The target is a MoaD/ThiS family protein from the Terrabacteria group.

Target sequence: MAVTVYVASVIQRAVGDQKQLEAEGSTIAELIDDLESRYPGFRAQVSDESGALHRFVNVYLNDEDVRYLQGTGTALSEGDSVSFLPALAGGR

Starting nanobody (VHH): EVQLQASGGGLVQAGGSLRLSCAASRSLSEFYLSGWYRQAPGKQRELVASIILRNNTDYPDSVKGRFAISRDNAENTVYLQMNSLKPEDTAVYYCNTINWDDEQFWGQGTQVTVSS

Co-folded model of the target and the binder:
Amino acid sequence: MAVTVYVASVIQRAVGDQKQLEAEGSTIAELIDDLESRYPGFRAQVSDESGALHRFVNVYLNDEDVRYLQGTGTALSEGDSVSFLPALAGGR
Amino acid sequence: EVQLQASGGGLVQAGGSLRLSCAASRSLSEFYLSGWYRQAPGKQRELVASIILRNNTDYPDSVKGRFAISRDNAENTVYLQMNSLKPEDTAVYYCNTINWDDEQFWGQGTQVTVSS
Repeated sequence: MAVTVYVASVIQRAVGDQKQLEAEGSTIAELIDDLESRYPGFRAQVSDESGALHRFVNVYLNDEDVRYLQGTGTALSEGDSVSFLPALAGGR
Repeated sequence: EVQLQASGGGLVQAGGSLRLSCAASRSLSEFYLSGWYRQAPGKQRELVASIILRNNTDYPDSVKGRFAISRDNAENTVYLQMNSLKPEDTAVYYCNTINWDDEQFWGQGTQVTVSS
């Protein structure tokens, strides 16, 4: 599935300072694998040692936080948008 | 250059409602996070509502169930619906947004005064 990926903050450094890029995958996990294959080090920015999403990174499929879906196993459709955001972002 | 214009404040009786608007000079798609803060005299500015992307909202316990943040991408405007207002909600309210480069932008304040 071809999807548009948006990244904010320090996560941009892991993908060549891009805010928006195209990637492929049938699930969030496969999407992360695709990005890692092209940008070594991306997985370490978004996943912990267990392979789960890092607690300081939130991932949204379109407008839904994947933690309330199937996590990294959440299925993707052609043309979806996936956003990687810092979990503590905000004007505090 | 991002400009935010906050409006909708005023004087209201306790138990009443107000709707604040924060109009952005740029498309809201440039921002992943928007929020409303308030500051009463002699107090620190505090977050009262946040929204990530279109519909991921969060609120502190002091306003949860009474305040609702929303955004309208067609109008480039973020809203704060405030219901069941209390005198302790009296403050200057500020909106802010954060873009994909994590730059923050602030609106001018709008005064909300709740009389008992």

All structures and changes in binding described here are computed predictions, not measurements.

The first candidate puts Y32V/R54S into the nanobody, and predicted binding is reduced. In the starting design, Y32 in CDR1 lies against target A8, L85 and A89, while R54 in CDR2 forms a salt bridge with target D63. Valine has far less reach than tyrosine, and serine carries no charge, so either loss could matter. The model cannot place the variant reliably, and the starting design remains the current lead.

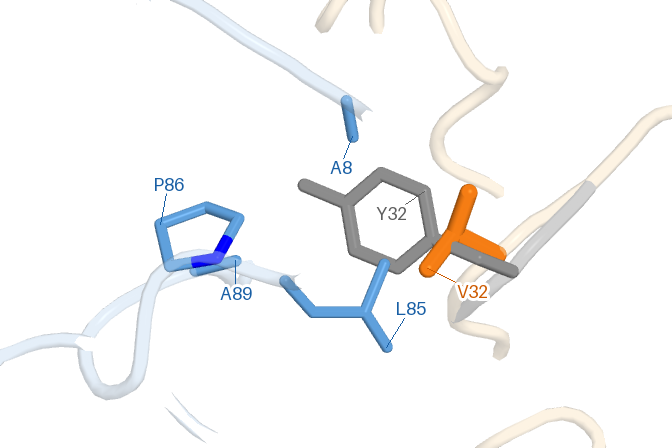
Y32V is overlaid on the earlier pose near target A8, L85 and A89, with the old side chain gray, the new one orange and target residues blue. Here and below, any dashes link polar atoms that lie close in one sampled model; the text counts only contacts that most of the models share.

With L53H/N55Y/D101T, predicted affinity decreases. Before the change, CDR2 residue L53 rests on target Y60 and L85, its neighbour N55 grazes target D63, and D101 in CDR3 pairs with target K19. A more polar histidine may suit that hydrophobic patch poorly, but with no dependable pose and the mutations made together, none can be singled out.

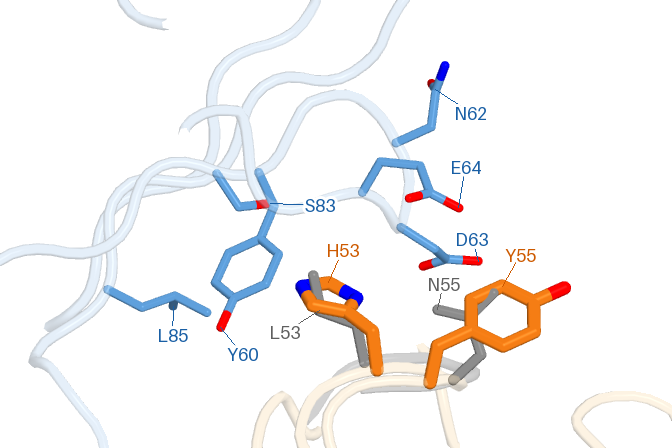
L53H and N55Y are shown with target Y60, D63, E64 and L85.

Next comes Y32W/L53Y/D101Y, which lowers predicted affinity. Binder Y32 and L53 both contact target L85 in the current lead, so larger rings could crowd that area. Tyrosine at binder position 101 also removes the charge facing target K19. These remain guesses, since the variant's placement is uncertain.

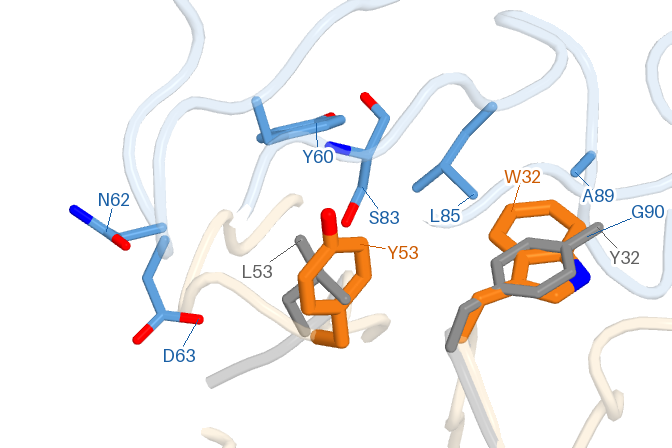
L53Y and Y32W are overlaid on the earlier pose near target Y60, L85 and A89.

D101T on its own reduces predicted binding. Threonine cannot reproduce the aspartate's salt bridge to target K19, and its β-branched side chain might also alter the shape of CDR3. This isolates the mutation as unfavorable in the starting background, but without a reliable pose it does not establish that the salt bridge is the reason.

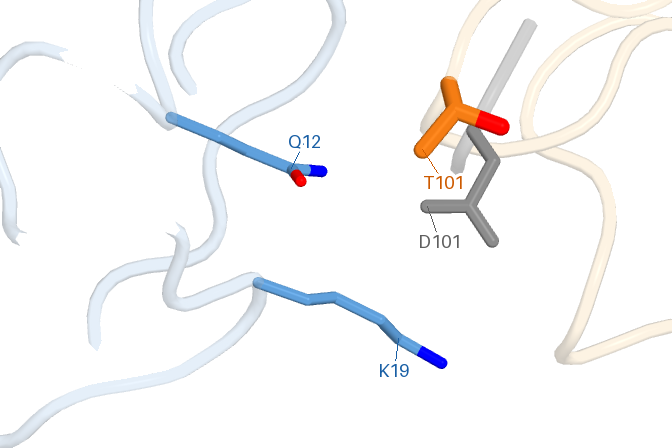
D101T is shown beside target Q12 and K19.

For I52F/D101Y, predicted affinity falls below that of the current lead. I52 in CDR2 sits against target Y60, where phenylalanine may be too bulky. The candidate also replaces binder D101, however, and yields no trustworthy complex, so the effect of I52F cannot be separated out.

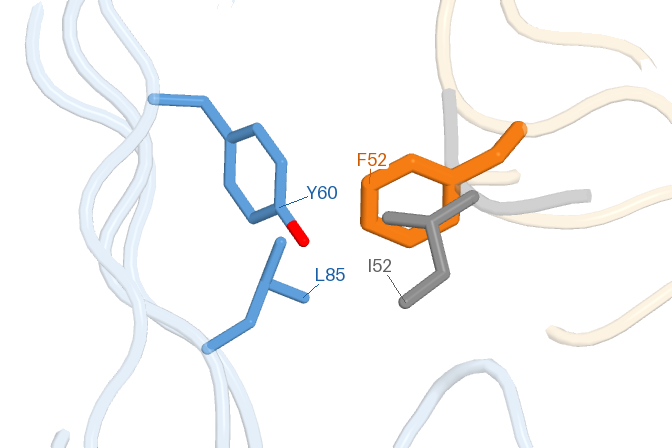
I52F is shown beside target Y60 and L85.

The CDR2 pair I52N/R54N reduces predicted binding. Asparagine is a polar substitute for the isoleucine touching target Y60, and a shorter, neutral substitute for the arginine paired with target D63. Either change could plausibly weaken the interface, though the new contacts cannot be modelled with confidence.

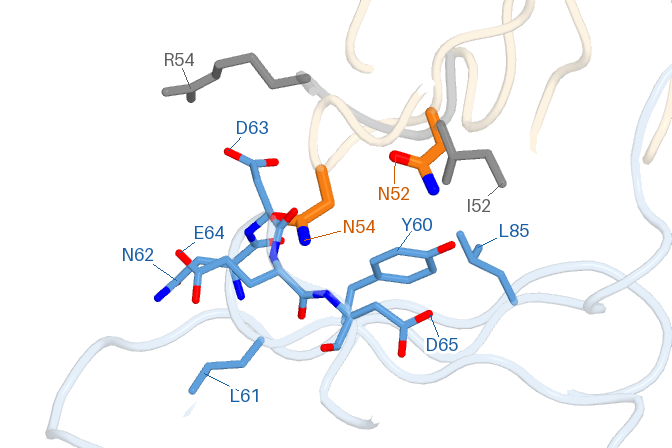
R54N and I52N are overlaid on the earlier pose near target Y60, D63 and L85.

With D102G/Q104R in CDR3, predicted binding is improved, and this candidate becomes the current lead. Binder D102 hydrogen-bonds to target S9, whereas glycine only brushes it. Binder Q104 grazes target G91, and the arginine finds no consistent partner in this model. The contacts do not explain the gain. Glycine might let the loop settle more comfortably, or the added net positive charge might suit this acidic target.

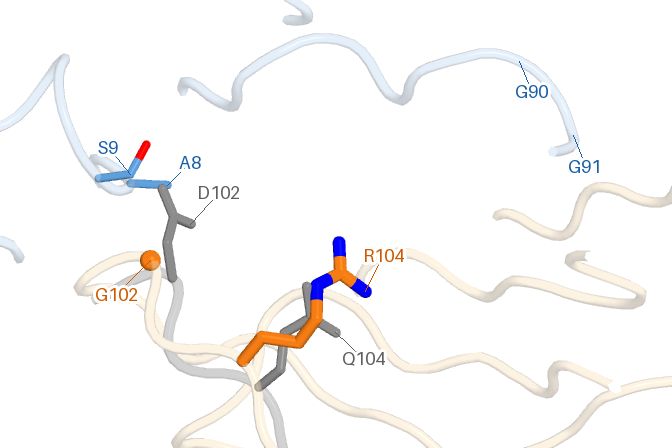
D102G and Q104R are shown with target A8, S9, G90 and G91.

Adding W100Y/D101E increases predicted affinity, and both mutations are carried forward. In CDR3, W100 lies against target Y6, V7, A8, K19 and L85, while its backbone hydrogen-bonds to target S9 and Q12. Tyrosine keeps those backbone bonds and the packing with A8, K19 and L85, but gives up Y6 and V7. Binder E101 only skims target S9 and Q12, and the salt bridge to K19 disappears, so that bridge appears dispensable here. The smaller ring may fit better, although neither mutation can claim the gain alone.

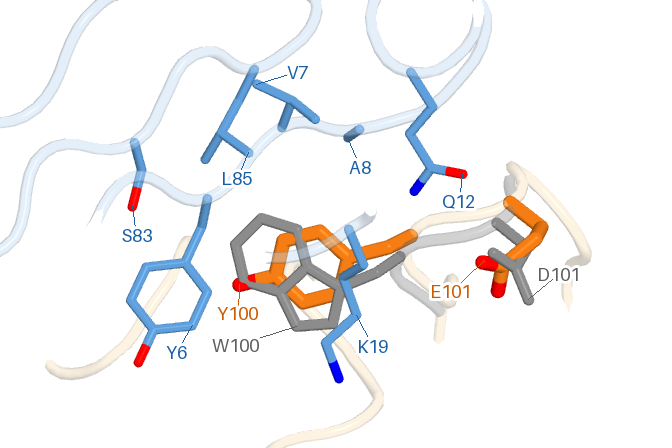
W100Y and D101E are shown with target Y6, A8, Q12, K19 and L85.

D58N/Y100I sharply decreases predicted affinity. D58 in CDR2 has no stable contact with the target, whereas binder Y100 is closely engaged with target A8, K19 and L85. Replacing that flat ring with a short, branched side chain is the likelier cause. Still, the variant has no reliable pose, and an indirect effect of D58N remains possible.

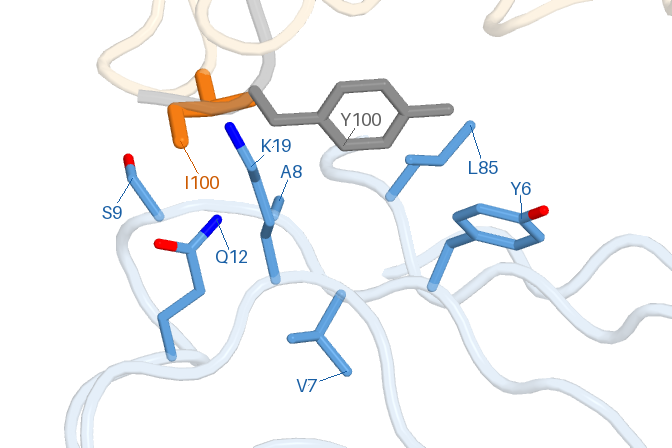
Y100I is shown among target A8, S9, Q12, K19 and L85.

N55Y by itself improves predicted binding and joins the current lead. Where the asparagine hardly reaches target D63, tyrosine lies against both D63 and E64, suggesting that a broad, uncharged ring covers this acidic loop well. Other contacts shift too: binder N56 trades its hydrogen bond to the target D63 backbone for one to target Y60, and binder Y100 picks up target Y6. N55Y is also part of the unsuccessful L53H/N55Y/D101T candidate, a reminder that a rejected combination can contain a useful mutation.

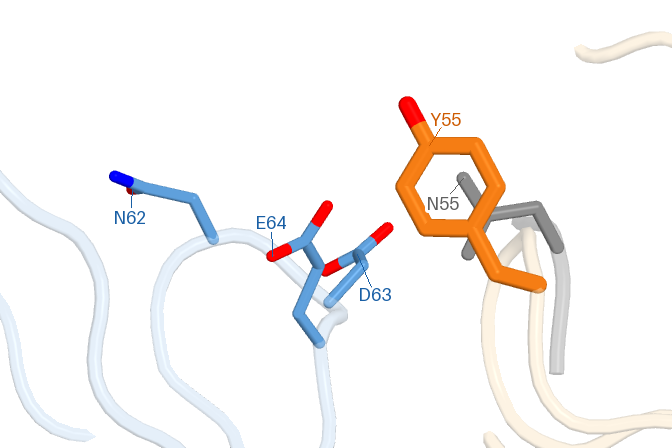
N55Y is shown beside target N62, D63 and E64.

At the same position, Y55E greatly reduces predicted binding. Glutamate still touches target D63, but it brings a negative charge close to that carboxylate and loses the packing against target E64. Repulsion, together with the missing ring, is a reasonable explanation. Binder R54 and N56 gain hydrogen bonds to target D63 as N56 loses its bond to target Y60, and this exchange evidently does not compensate.

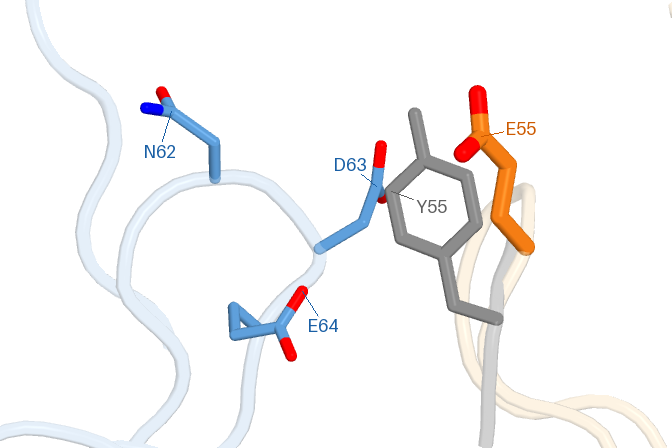
Y55E is shown beside target N62, D63 and E64.

Changing the adjacent CDR2 residue with N56R causes a large drop in predicted affinity. In the current lead, N56 both rests against target Y60 and hydrogen-bonds to it. Arginine might seem attractive near an acidic loop, but it may be too long for a site that suits a compact amide. No dependable pose is available to check that idea.

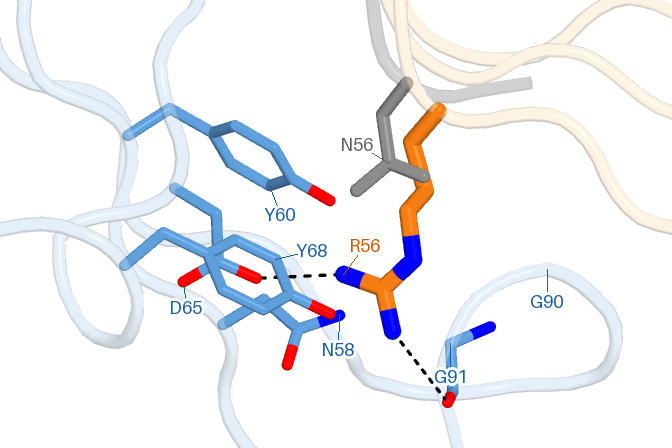
N56R is shown with target N58, Y60, D65 and Y68.

Predicted binding is much reduced for R54K/Y55K/N56G. Binder K54 touches target D63 and makes a backbone hydrogen bond with it, but lacks the arginine's salt bridge. Binder K55 reaches target D63 without covering E64, and glycine at position 56 loses the interactions with target Y60. The individual effects are unresolved, but neither lysine forms a salt bridge, suggesting that positive charge needs suitable geometry to help here.

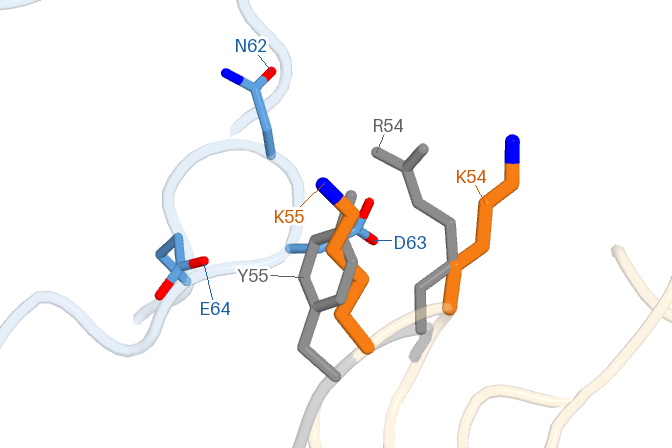
Y55K and R54K are shown with target N62, D63 and E64.

The candidate L33Y/I52V/T57P increases predicted affinity and becomes the current lead. L33 in CDR1 and I52 in CDR2 both touch target L88 beforehand. Afterwards, Y33 has no persistent target contact and V52 retains only target Y60. Position 57 in CDR2 has no steady partner as either threonine or proline.

Elsewhere, binder N56 switches its hydrogen bond from target Y60 back to the D63 backbone, and binder Y100 loses target Y6. These contacts offer no clear reason for the gain. Proline could stiffen CDR2 in a useful shape, but that is speculation, and the credit belongs to the set.

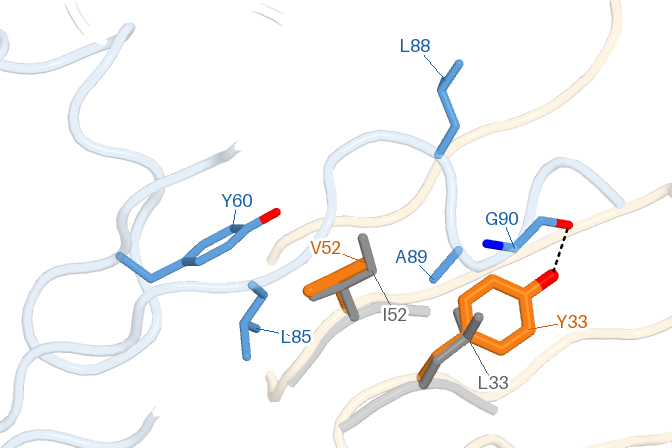
I52V and L33Y are shown with target Y60, L85 and L88.

With G102H/R104F in CDR3, predicted affinity decreases. Histidine only brushes target S9 and L88, adding little to glycine's light contact with S9. In the current lead, binder R104 hydrogen-bonds to the backbone of target R92, while phenylalanine makes no lasting contact. The lost bond, the lost charge or reduced loop flexibility could each contribute.

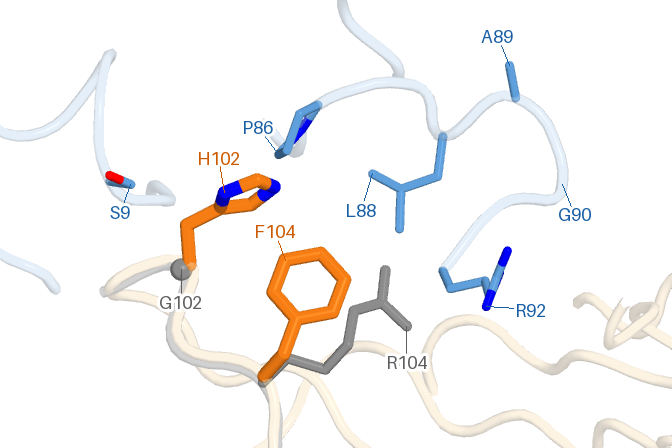
R104F and G102H are shown with target S9, L88 and R92.

N56I strongly reduces predicted binding. The asparagine sits against target Y60 and hydrogen-bonds to the backbone of target D63 and D65. Isoleucine touches Y60 and D63, but its side chain cannot make those bonds. The effect also spreads: binder R54 loses its packing and salt bridge with target D63, and binder Y100 loses target L85. This suggests that N56 helps position the wider interface.

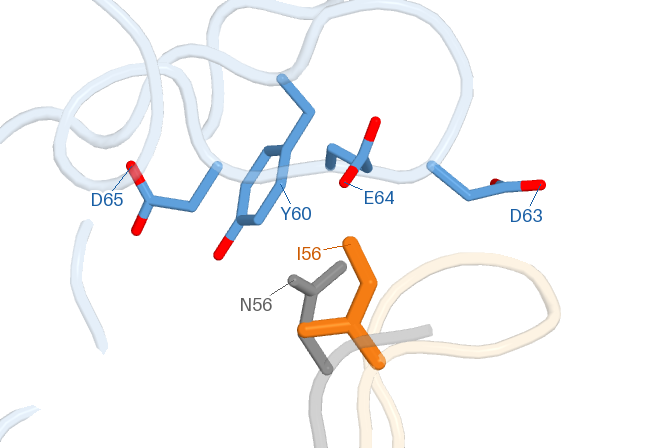
N56I is shown with target Y60, D63, E64 and D65.

The best design overall is the one produced by adding L33Y/I52V/T57P. Relative to the start it carries L33Y/I52V/N55Y/T57P/W100Y/D101E/D102G/Q104R, with much better predicted binding and a confidently modelled interface.

Final sequence: EVQLQASGGGLVQAGGSLRLSCAASRSLSEFYYSGWYRQAPGKQRELVASIVLRYNPDYPDSVKGRFAISRDNAENTVYLQMNSLKPEDTAVYYCNTINYEGERFWGQGTQVTVSS

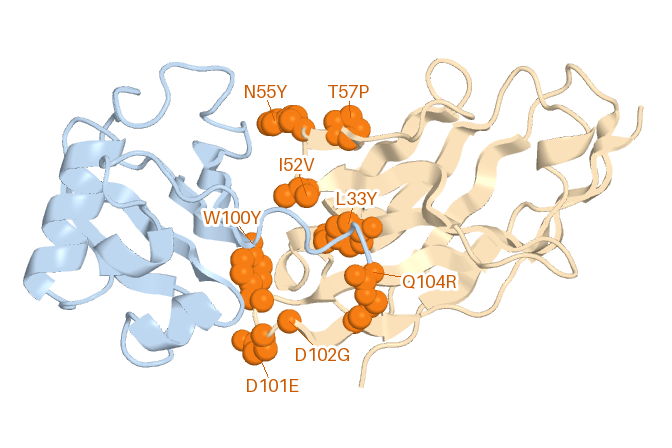
The final complex is shown with the target pale blue, the binder pale orange and the side chains that differ from the start as orange spheres.

Against this target, the predictions favor a binder that covers the hydrophobic surface around target A8, Y60 and L85. Aromatic residues at binder positions 32 and 100 cover A8 and L85, and the backbone at position 100 also bonds to target S9 and Q12. Modest aliphatic side chains, as in binder V52 and L53, suit target Y60.

At the target's acidic D63 to D65 loop, the favored binder residues are arginine at 54 for the salt bridge, tyrosine at 55 for packing, and asparagine at 56 for hydrogen bonds to the backbone. In CDR3, the predictions favor G102 together with R104, which reaches the backbone of target R92, and they accept E101 alongside Y100 without a salt bridge.

The clearest things to avoid, based on single mutations, are a negative charge at binder position 55, arginine or isoleucine at 56, and threonine at 101. The predictions also argue against bulky or polar replacements at 52 and 53, losing the ring at 32 or 100, and replacing R54, although that evidence comes only from combined mutations.